A phenylalanine on a short helix was the landmark of the chosen site on the target, a DUF427 domain-containing protein from Rhodospirillaceae. Loops flanked the helix, and a β-strand followed. The binder was a 124-residue nanobody, numbered here sequentially rather than by an antibody scheme.

Target sequence: MSLPNPAPGFLKHSDRSMNYSHSDKTIKVLFNEAILATTKGCIILIEENYSPVIYIPADDIRFEFMEKTQCSTYCPFKGTASYWNIKSDQNFEENAAWSYLDPFDEALIIRGYLAFYPNKVSAINIY

Starting nanobody: QVQLQESGGGLVQPGGSLRLSCAASGFTDSIKAESWVRQAPGEGREWVSGIYPSGGYTDYADSVKGRFTIARDNVKNTLYLLMDSLKSDDTAVYYCAKILLRVTPNSVTITVSWGQGTQVTVSS

Computed backbone of the complex, before any changes:
């Protein structure tokens, strides 16, 4: 059993509400002519006053288009995010996806899932 | 859902003390974190103090550190704020907030319940 790892952010930010939900909708992520991911196993994060975020299981991502970077950011609700570039033929987007590889307890549901910035891919299609 | 009611506010002289209470009733979720937030007239909301029930960990805004103490009665499900050495700057409506965590097989939900507020006025 792992030791408790609660998110410290909820202590100070009492106005944050979040919902992580599994979805069986088909998600397809496109970058120019490449399909980066196809999944029916995504998790949708909804936070008040933010756009929804689609988290995709790592097993459904074509990592031959992905290059992990040294960039990291800290979220007091989720943990430290790791980042990936997208590269395909002549096209490149820096730090276009992120993942929480060791998240706080409250975000364990998205551990190891990747999310893409919508403005750094061609489309995130929902069927 | 959770209903919250603050009490214990009032008029007090500078240097005085008050104890605020926040009683909770009617809930189906686990409480993850609890806090006090205040709002002075014409100001935005200011976080005052928080407590993490599972670990007993507490934290305070710099403006109240050493003067205020947050505490919890787990049996009565009541949150307290013990306020000492009160100053005119502490005049505000004080709200309690509780962060609720609900886990199902398909989702994790974090919501916030707020109380109605209790007025604290430090006369000077």
């Amino acid at each position: 059993m792992s030791l408790p790892n609660p998110a410290p952010g909820f202590l100070k930010h009492s106005d944050r509400s979040m919902n992580y939900s599994h979805s069986d909708k088909t998600i397809k992520v496109l970058f120019n002519e490449a399909i980066l991911a196809t999944t029916k196993g995504c998790i949708i994060l909804i936070e008040e006053n933010y756009s929804p975020v689609i988290y995709i299981p790592a097993d459904d991502i074509r990592f031959e288009f992905m290059e992990k970077t040294q960039c990291s950011t800290y979220c007091p609700f989720k943990g430290t995010a790791s980042y990936w570039n997208i590269k395909s033929d002549q096209n490149f987007e820096e730090n276009a996806a992120w993942s929480y590889l060791d998240p706080f307890d409250e975000a364990l549901i998205i551990r190891g899932y990747l999310a893409f910035y919508p403005n750094k891919v061609s489309a995130i299609n929902i069927y | 859902q959770v209903q919250l009611q603050e009490s214990g506010g009032g008029l007090v002289q500078p240097g005085g003390s008050l104890r605020l209470s926040c009683a909770a009733s009617g809930f189906t979720d686990s409480i993850k974190a609890e806090s006090w937030v205040r709002q002075a007239p014409g100001e935005g909301r200011e976080w005052v103090s928080g407590i993490y029930p599972s670990g007993g960990y507490t934290d305070y805004a710099d403006s109240v550190k050493g003067r205020f103490t947050i505490a919890r009665d787990n049996v009565k499900n009541t949150l307290y704020l013990l306020m000492d050495s009160l100053k005119s700057d502490d005049t505000a409506v004080y709200y309690c907030a509780k962060i609720l965590l609900r886990v199902t097989p398909n989702s994790v939900t974090i919501t916030v319940s707020w109380g109605q507020g209790t007025q604290v006025t430090v006369s000077s």

Every structure and binding outcome below came from computation rather than experiment. In the starting model, that phenylalanine, target Phe10, lay against binder Ala33, Ile99 and Ile110. CDR2 covered target Pro6 and Leu11, while CDR3 paired backbone to backbone with the target strand from Met18 to His22. Each trial was built on, and compared with, the best design at that point, called the parent sequence.

## Trial 1: I99L and S107D

Binder Ile99 rested against target Phe10 and Ser14, and binder Ser107 against target Ser21. Introducing I99L and S107D brought a decline in predicted binding. The variant could not be placed reliably on the target, and the effects of altered branching and added charge could not be separated.

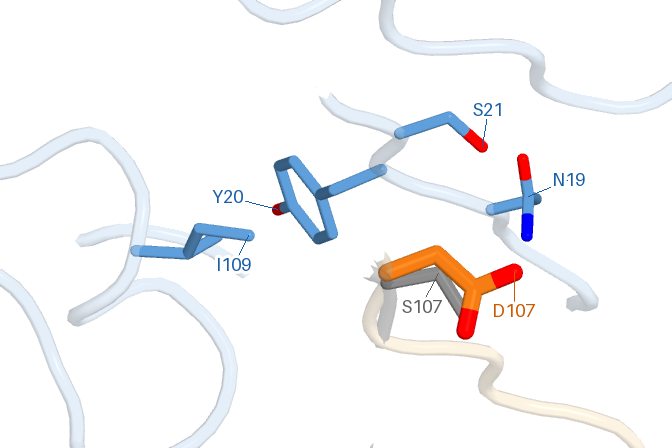
S107D near target Asn19, Tyr20, Ser21 and Ile109, with the old side chain gray, the new one orange and target residues blue. The close-ups each come from a single predicted structure, whose polar contacts are dashed; only those that persist from model to model count as bonds in the text.

## Trial 2: I110V

I110V shortened a CDR3 residue that touched target Phe10 and Met18 and shared a backbone hydrogen bond with the latter. When assessed, the variant was predicted to bind less strongly than the parent sequence. No dependable complex emerged, but valine, one carbon smaller, may have underfilled this hydrophobic patch.

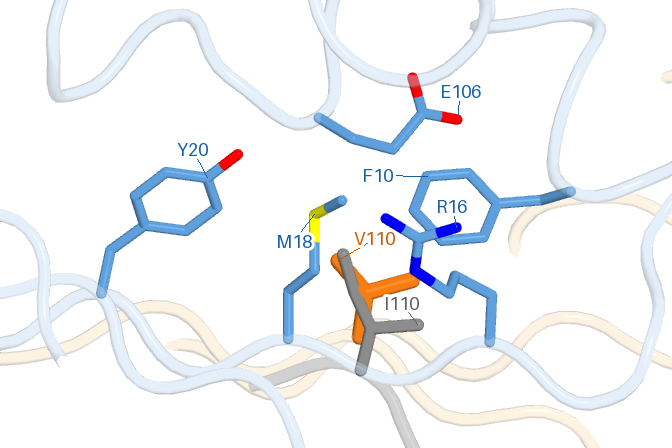
I110V beside target Phe10, Met18 and Tyr20.

## Trial 3: Y57F and I110V

I110V was next combined with Y57F, which removed the hydroxyl from a CDR2 ring lying on target Leu11. The predicted affinity conferred by the pair trailed that of the parent sequence. The binding geometry was uncertain, and since I110V alone had been unfavorable, little could be learned about Y57F.

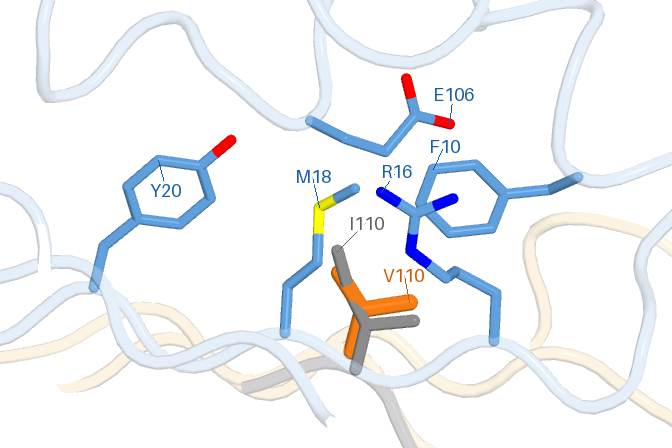
I110V in the double variant, with target Phe10, Met18 and Glu106.

## Trial 4: V112T

V112T exchanged a methyl group for a hydroxyl where CDR3 met target Ser14 and Asp15. The modelled interface after this substitution was plausibly more stable, and V112T was carried forward. Binder Thr112 stayed against target Ser14 and formed a hydrogen bond to its backbone. Threonine probably suited this polar loop by adding that bond while preserving valine's compact shape.

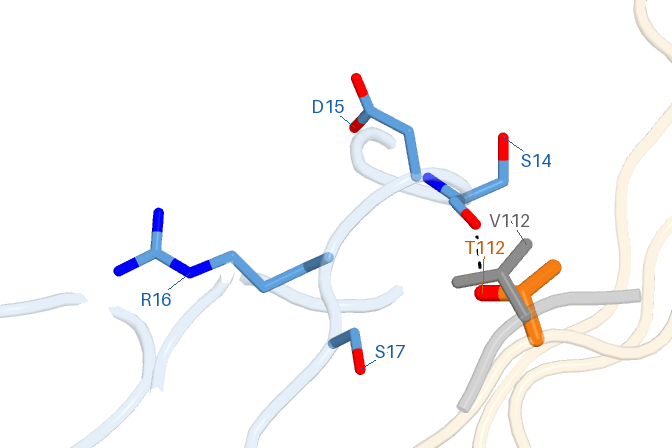
V112T alongside target Ser14, Asp15, Arg16 and Ser17.

## Trial 5: S30N and P53G

Neither Ser30 in CDR1 nor Pro53 in CDR2 touched the target consistently. With S30N and P53G made, binding was expected to be comparable, and the parent sequence was retained. The new residues also made no lasting contact, which probably explained the indifference.

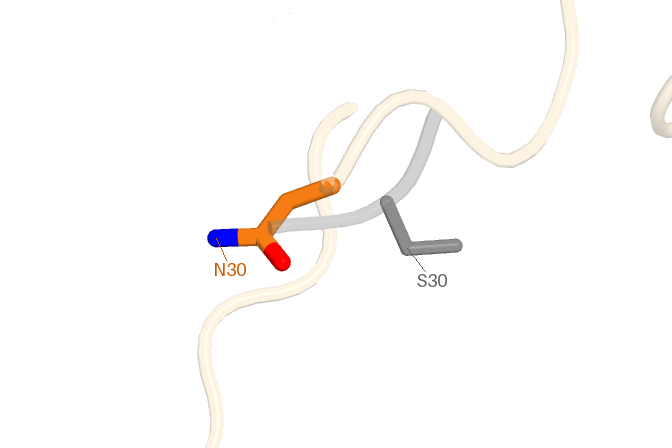
S30N, with no target residue near enough to draw.

## Trial 6: D59R and L101F

Asp59 in CDR2 only grazed target Leu11 and Lys12, as Leu101 in CDR3 did target Glu106. The binder with D59R and L101F was a far weaker predicted hit than the parent sequence. No trustworthy placement was obtained. Arginine might have repelled target Lys12, or phenylalanine might have crowded its surroundings, but neither was tested alone.

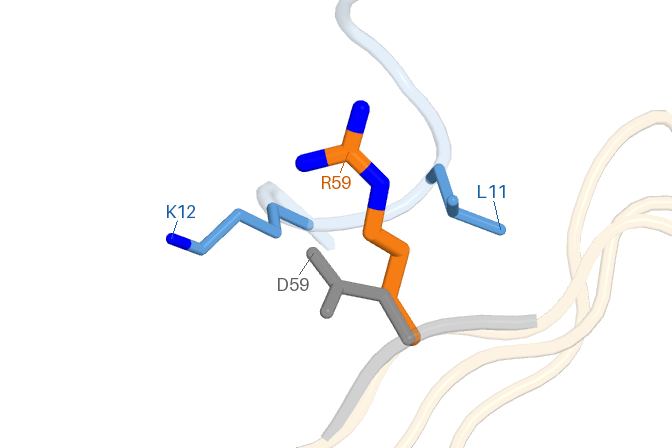
D59R near target Leu11 and Lys12, with the variant laid onto the earlier design's pose.

## Trial 7: N106Y

Asn106 in CDR3 shared a backbone hydrogen bond with target His22. Introducing N106Y gave essentially no shift in computed binding, and the parent sequence stood. Tyrosine kept the same bond, consistent with an interaction that asked little of the side chain.

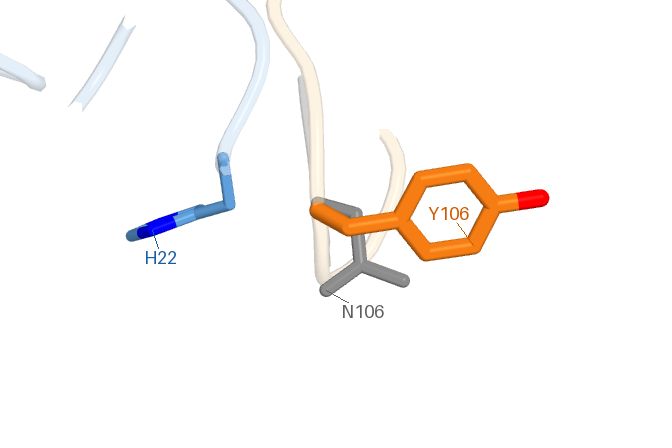
N106Y next to target His22.

## Trial 8: T111K and T112W

T111K and T112W enlarged adjacent CDR3 residues, the first brushing target Ser17 and the second bonded to the backbone of target Ser14. On assessment, the variant was predicted to bind less strongly than the parent sequence. Its contacts could not be assigned with confidence. Loss of the hydroxyl at position 112, added bulk or the new charge could each have contributed.

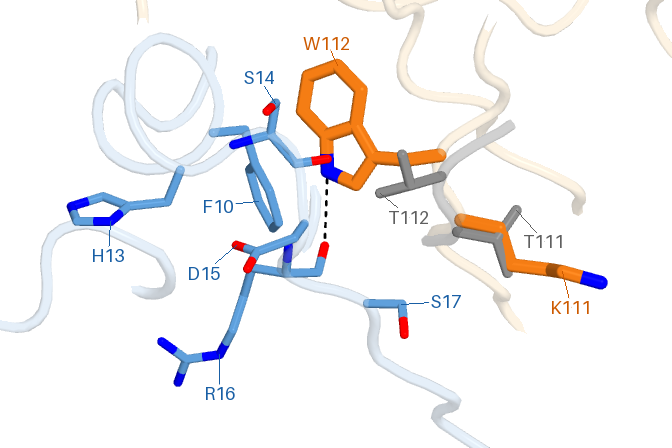
T112W and T111K with target Phe10 and the loop from His13 to Ser17.

## Trial 9: L101V and N106S

Binder Leu101 lightly touched target Glu106, while binder Asn106 paired with target His22. The computed affinity conferred by L101V and N106S roughly equalled that of the parent sequence, and neither was kept. Valine remained marginal, while serine preserved the backbone bond and also leaned on the histidine. Both positions apparently tolerated a smaller residue.

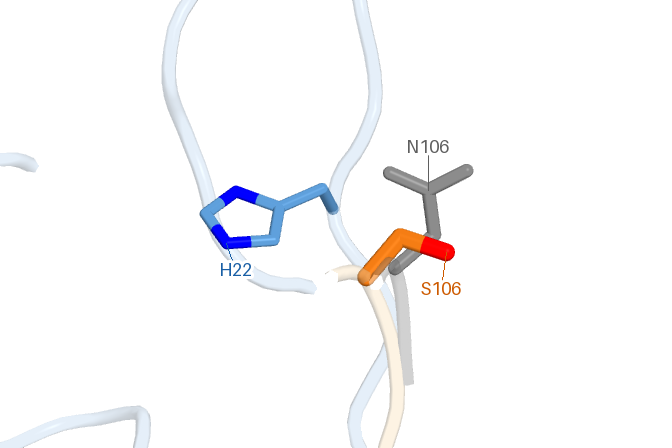
N106S next to target His22.

## Trial 10: T112R

T112R placed a long, positive side chain where binder Thr112 touched target Ser14 and bonded to its backbone. The modelled interface was plausibly less stable afterwards. Arginine lay against target Ser14 and Asp15, but lacked the hydrogen bond and formed no salt bridge with the aspartate. Binder Trp114 also lost contact with target Ser14. A short hydrogen-bonding group seemed to suit this loop better than a complementary charge.

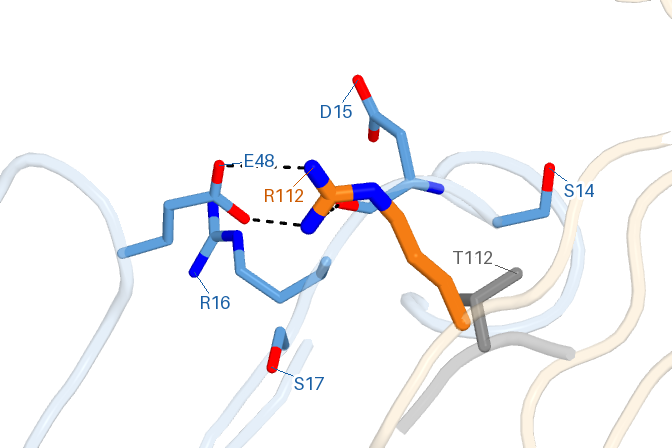
T112R with target Ser14, Asp15, Arg16 and Glu48.

## Trial 11: Y52L

In the parent sequence, Tyr52 of CDR2 rested on target Pro6. With Y52L made, binding was expected to be far better, and the substitution joined V112T in the parent sequence. Leucine touched both Pro6 and Leu11 of the target. Elsewhere, binder Asp59 gained contact with target Leu11, and binder Thr112 shifted its packing from target Ser14 to Asp15. The smaller aliphatic side chain probably fitted this nonpolar surface better than the aromatic ring had.

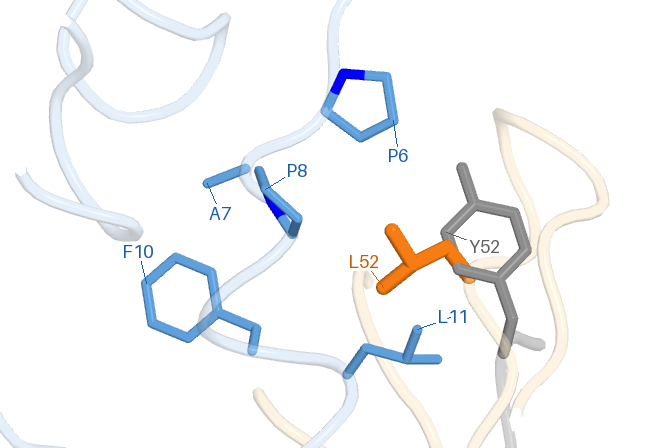
Y52L among target Pro6, Ala7, Pro8, Phe10 and Leu11.

## Trial 12: G55I and N106Y

Gly55 in CDR2 had no persistent target contact, and binder Asn106 held its backbone bond to target His22. The binder with G55I and N106Y was a stronger predicted hit than the parent sequence, and both were carried forward.

Isoleucine reached target Pro6, while tyrosine kept the backbone bond. Binder Ser54 gained contact with target Pro4, as did binder Lys32 and Ile110 with target Glu106. In exchange, binder Asp59 left target Leu11, and binder Thr112 lost its contact with target Asp15 and a hydrogen bond to the backbone of target Arg16. The earlier neutrality of N106Y suggested that covering the proline mattered more, although G55I was never tested alone.

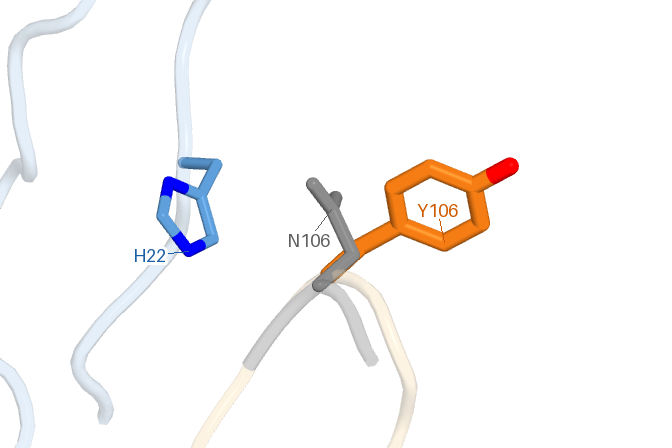
N106Y in the double variant, beside target His22.

## Trial 13: I110W

Binder Ile110 now touched target Phe10, Met18 and Glu106. Introducing I110W produced a steep decline in predicted binding. Tryptophan retained those contacts and the backbone bond to target Met18, but binder Lys32 parted from target Glu106, and target Ser14 lost both its hydrogen bond with binder Ser35 and its contact with binder Trp114. The bulky indole may have wedged other parts of the interface apart.

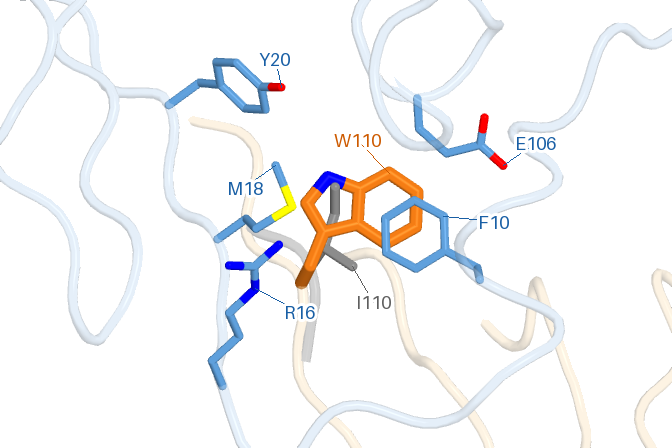
I110W with target Phe10, Met18, Tyr20 and Glu106.

## Trial 14: L52W and I110D

L52W enlarged the CDR2 residue lying on target Leu11, while I110D put a charge where isoleucine met target Phe10, Met18 and Glu106. The variant was predicted to bind far less strongly than the parent sequence. Without a reliable model of the complex, the loss could not be divided between the substitutions.

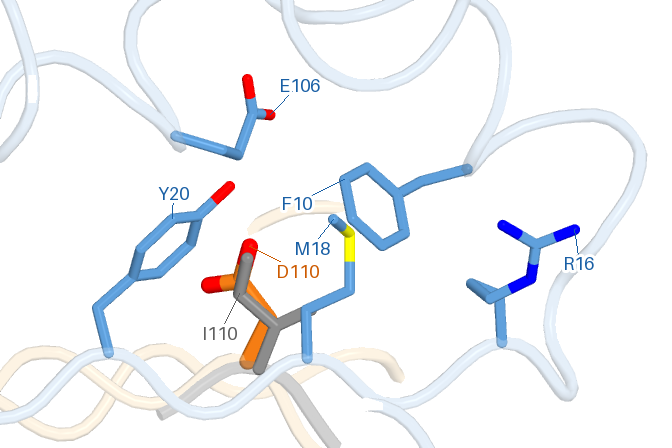
I110D in the double variant, near target Phe10, Met18 and Glu106.

## Trial 15: I110D

Binder Ile110, with those same contacts, was then replaced on its own. The predicted affinity conferred by I110D trailed far behind that of the parent sequence. Aspartate kept the backbone bond and still touched target Phe10, but no longer packed against target Met18 or Glu106. Binder Lys32, Ser35 and Trp114 lost the same contacts as with I110W. Burying a carboxylate beside hydrophobic residues and a glutamate was probably costly. This substitution could account for the preceding result, leaving the effect of L52W unknown.

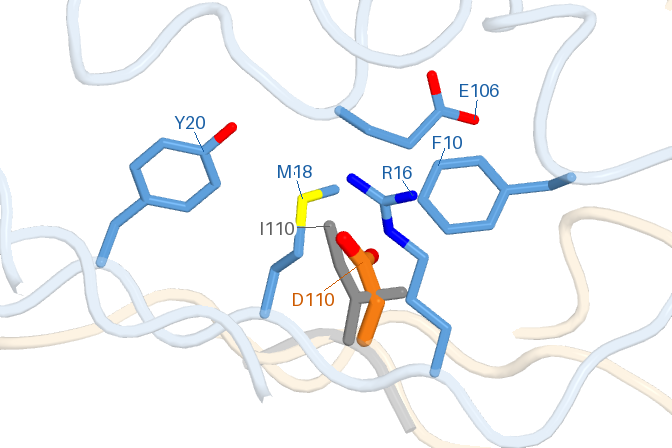
I110D alone, with target Phe10, Arg16, Met18 and Glu106.

## What the predictions favored

The best design came from trial 12 and carried Y52L, G55I, N106Y and V112T. Its interface was modelled with confidence, and its predicted binding far exceeded that of the starting nanobody.

Final sequence: QVQLQESGGGLVQPGGSLRLSCAASGFTDSIKAESWVRQAPGEGREWVSGILPSIGYTDYADSVKGRFTIARDNVKNTLYLLMDSLKSDDTAVYYCAKILLRVTPYSVTITTSWGQGTQVTVSS

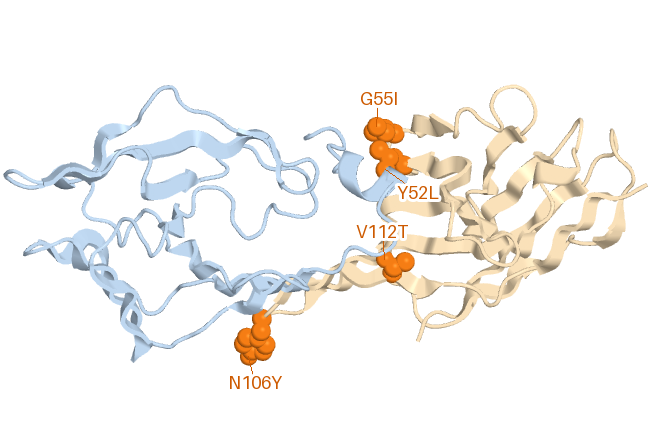
The final complex, with the target pale blue, the binder pale orange and side chains differing from the start as orange spheres.

The predictions favored a CDR3 paired with the target strand through the backbones of binder residues 106, 108 and 110, with binder Ala33, Ile99 and Ile110 gathered around target Phe10. Position 110 called for a medium-sized hydrophobic side chain, as isoleucine outranked smaller, larger and charged replacements. Position 106 accepted asparagine, tyrosine or serine.

In CDR2, the preferred design set aliphatic Leu52 and Ile55 against target Leu11 and Pro6, respectively. Target Ser14 was best served by small hydroxyl-bearing partners, binder Thr112 and the unvaried Ser35. Binder Trp47 and Tyr57 also held the helix, and binder Asp59 formed a salt bridge with target Lys12.

The predictions argued most clearly against resizing or charging binder position 110, placing arginine at 112 or keeping tyrosine at 52. Charge reversal at 59 and tryptophan at 112 also warranted caution, although each was seen only alongside another substitution.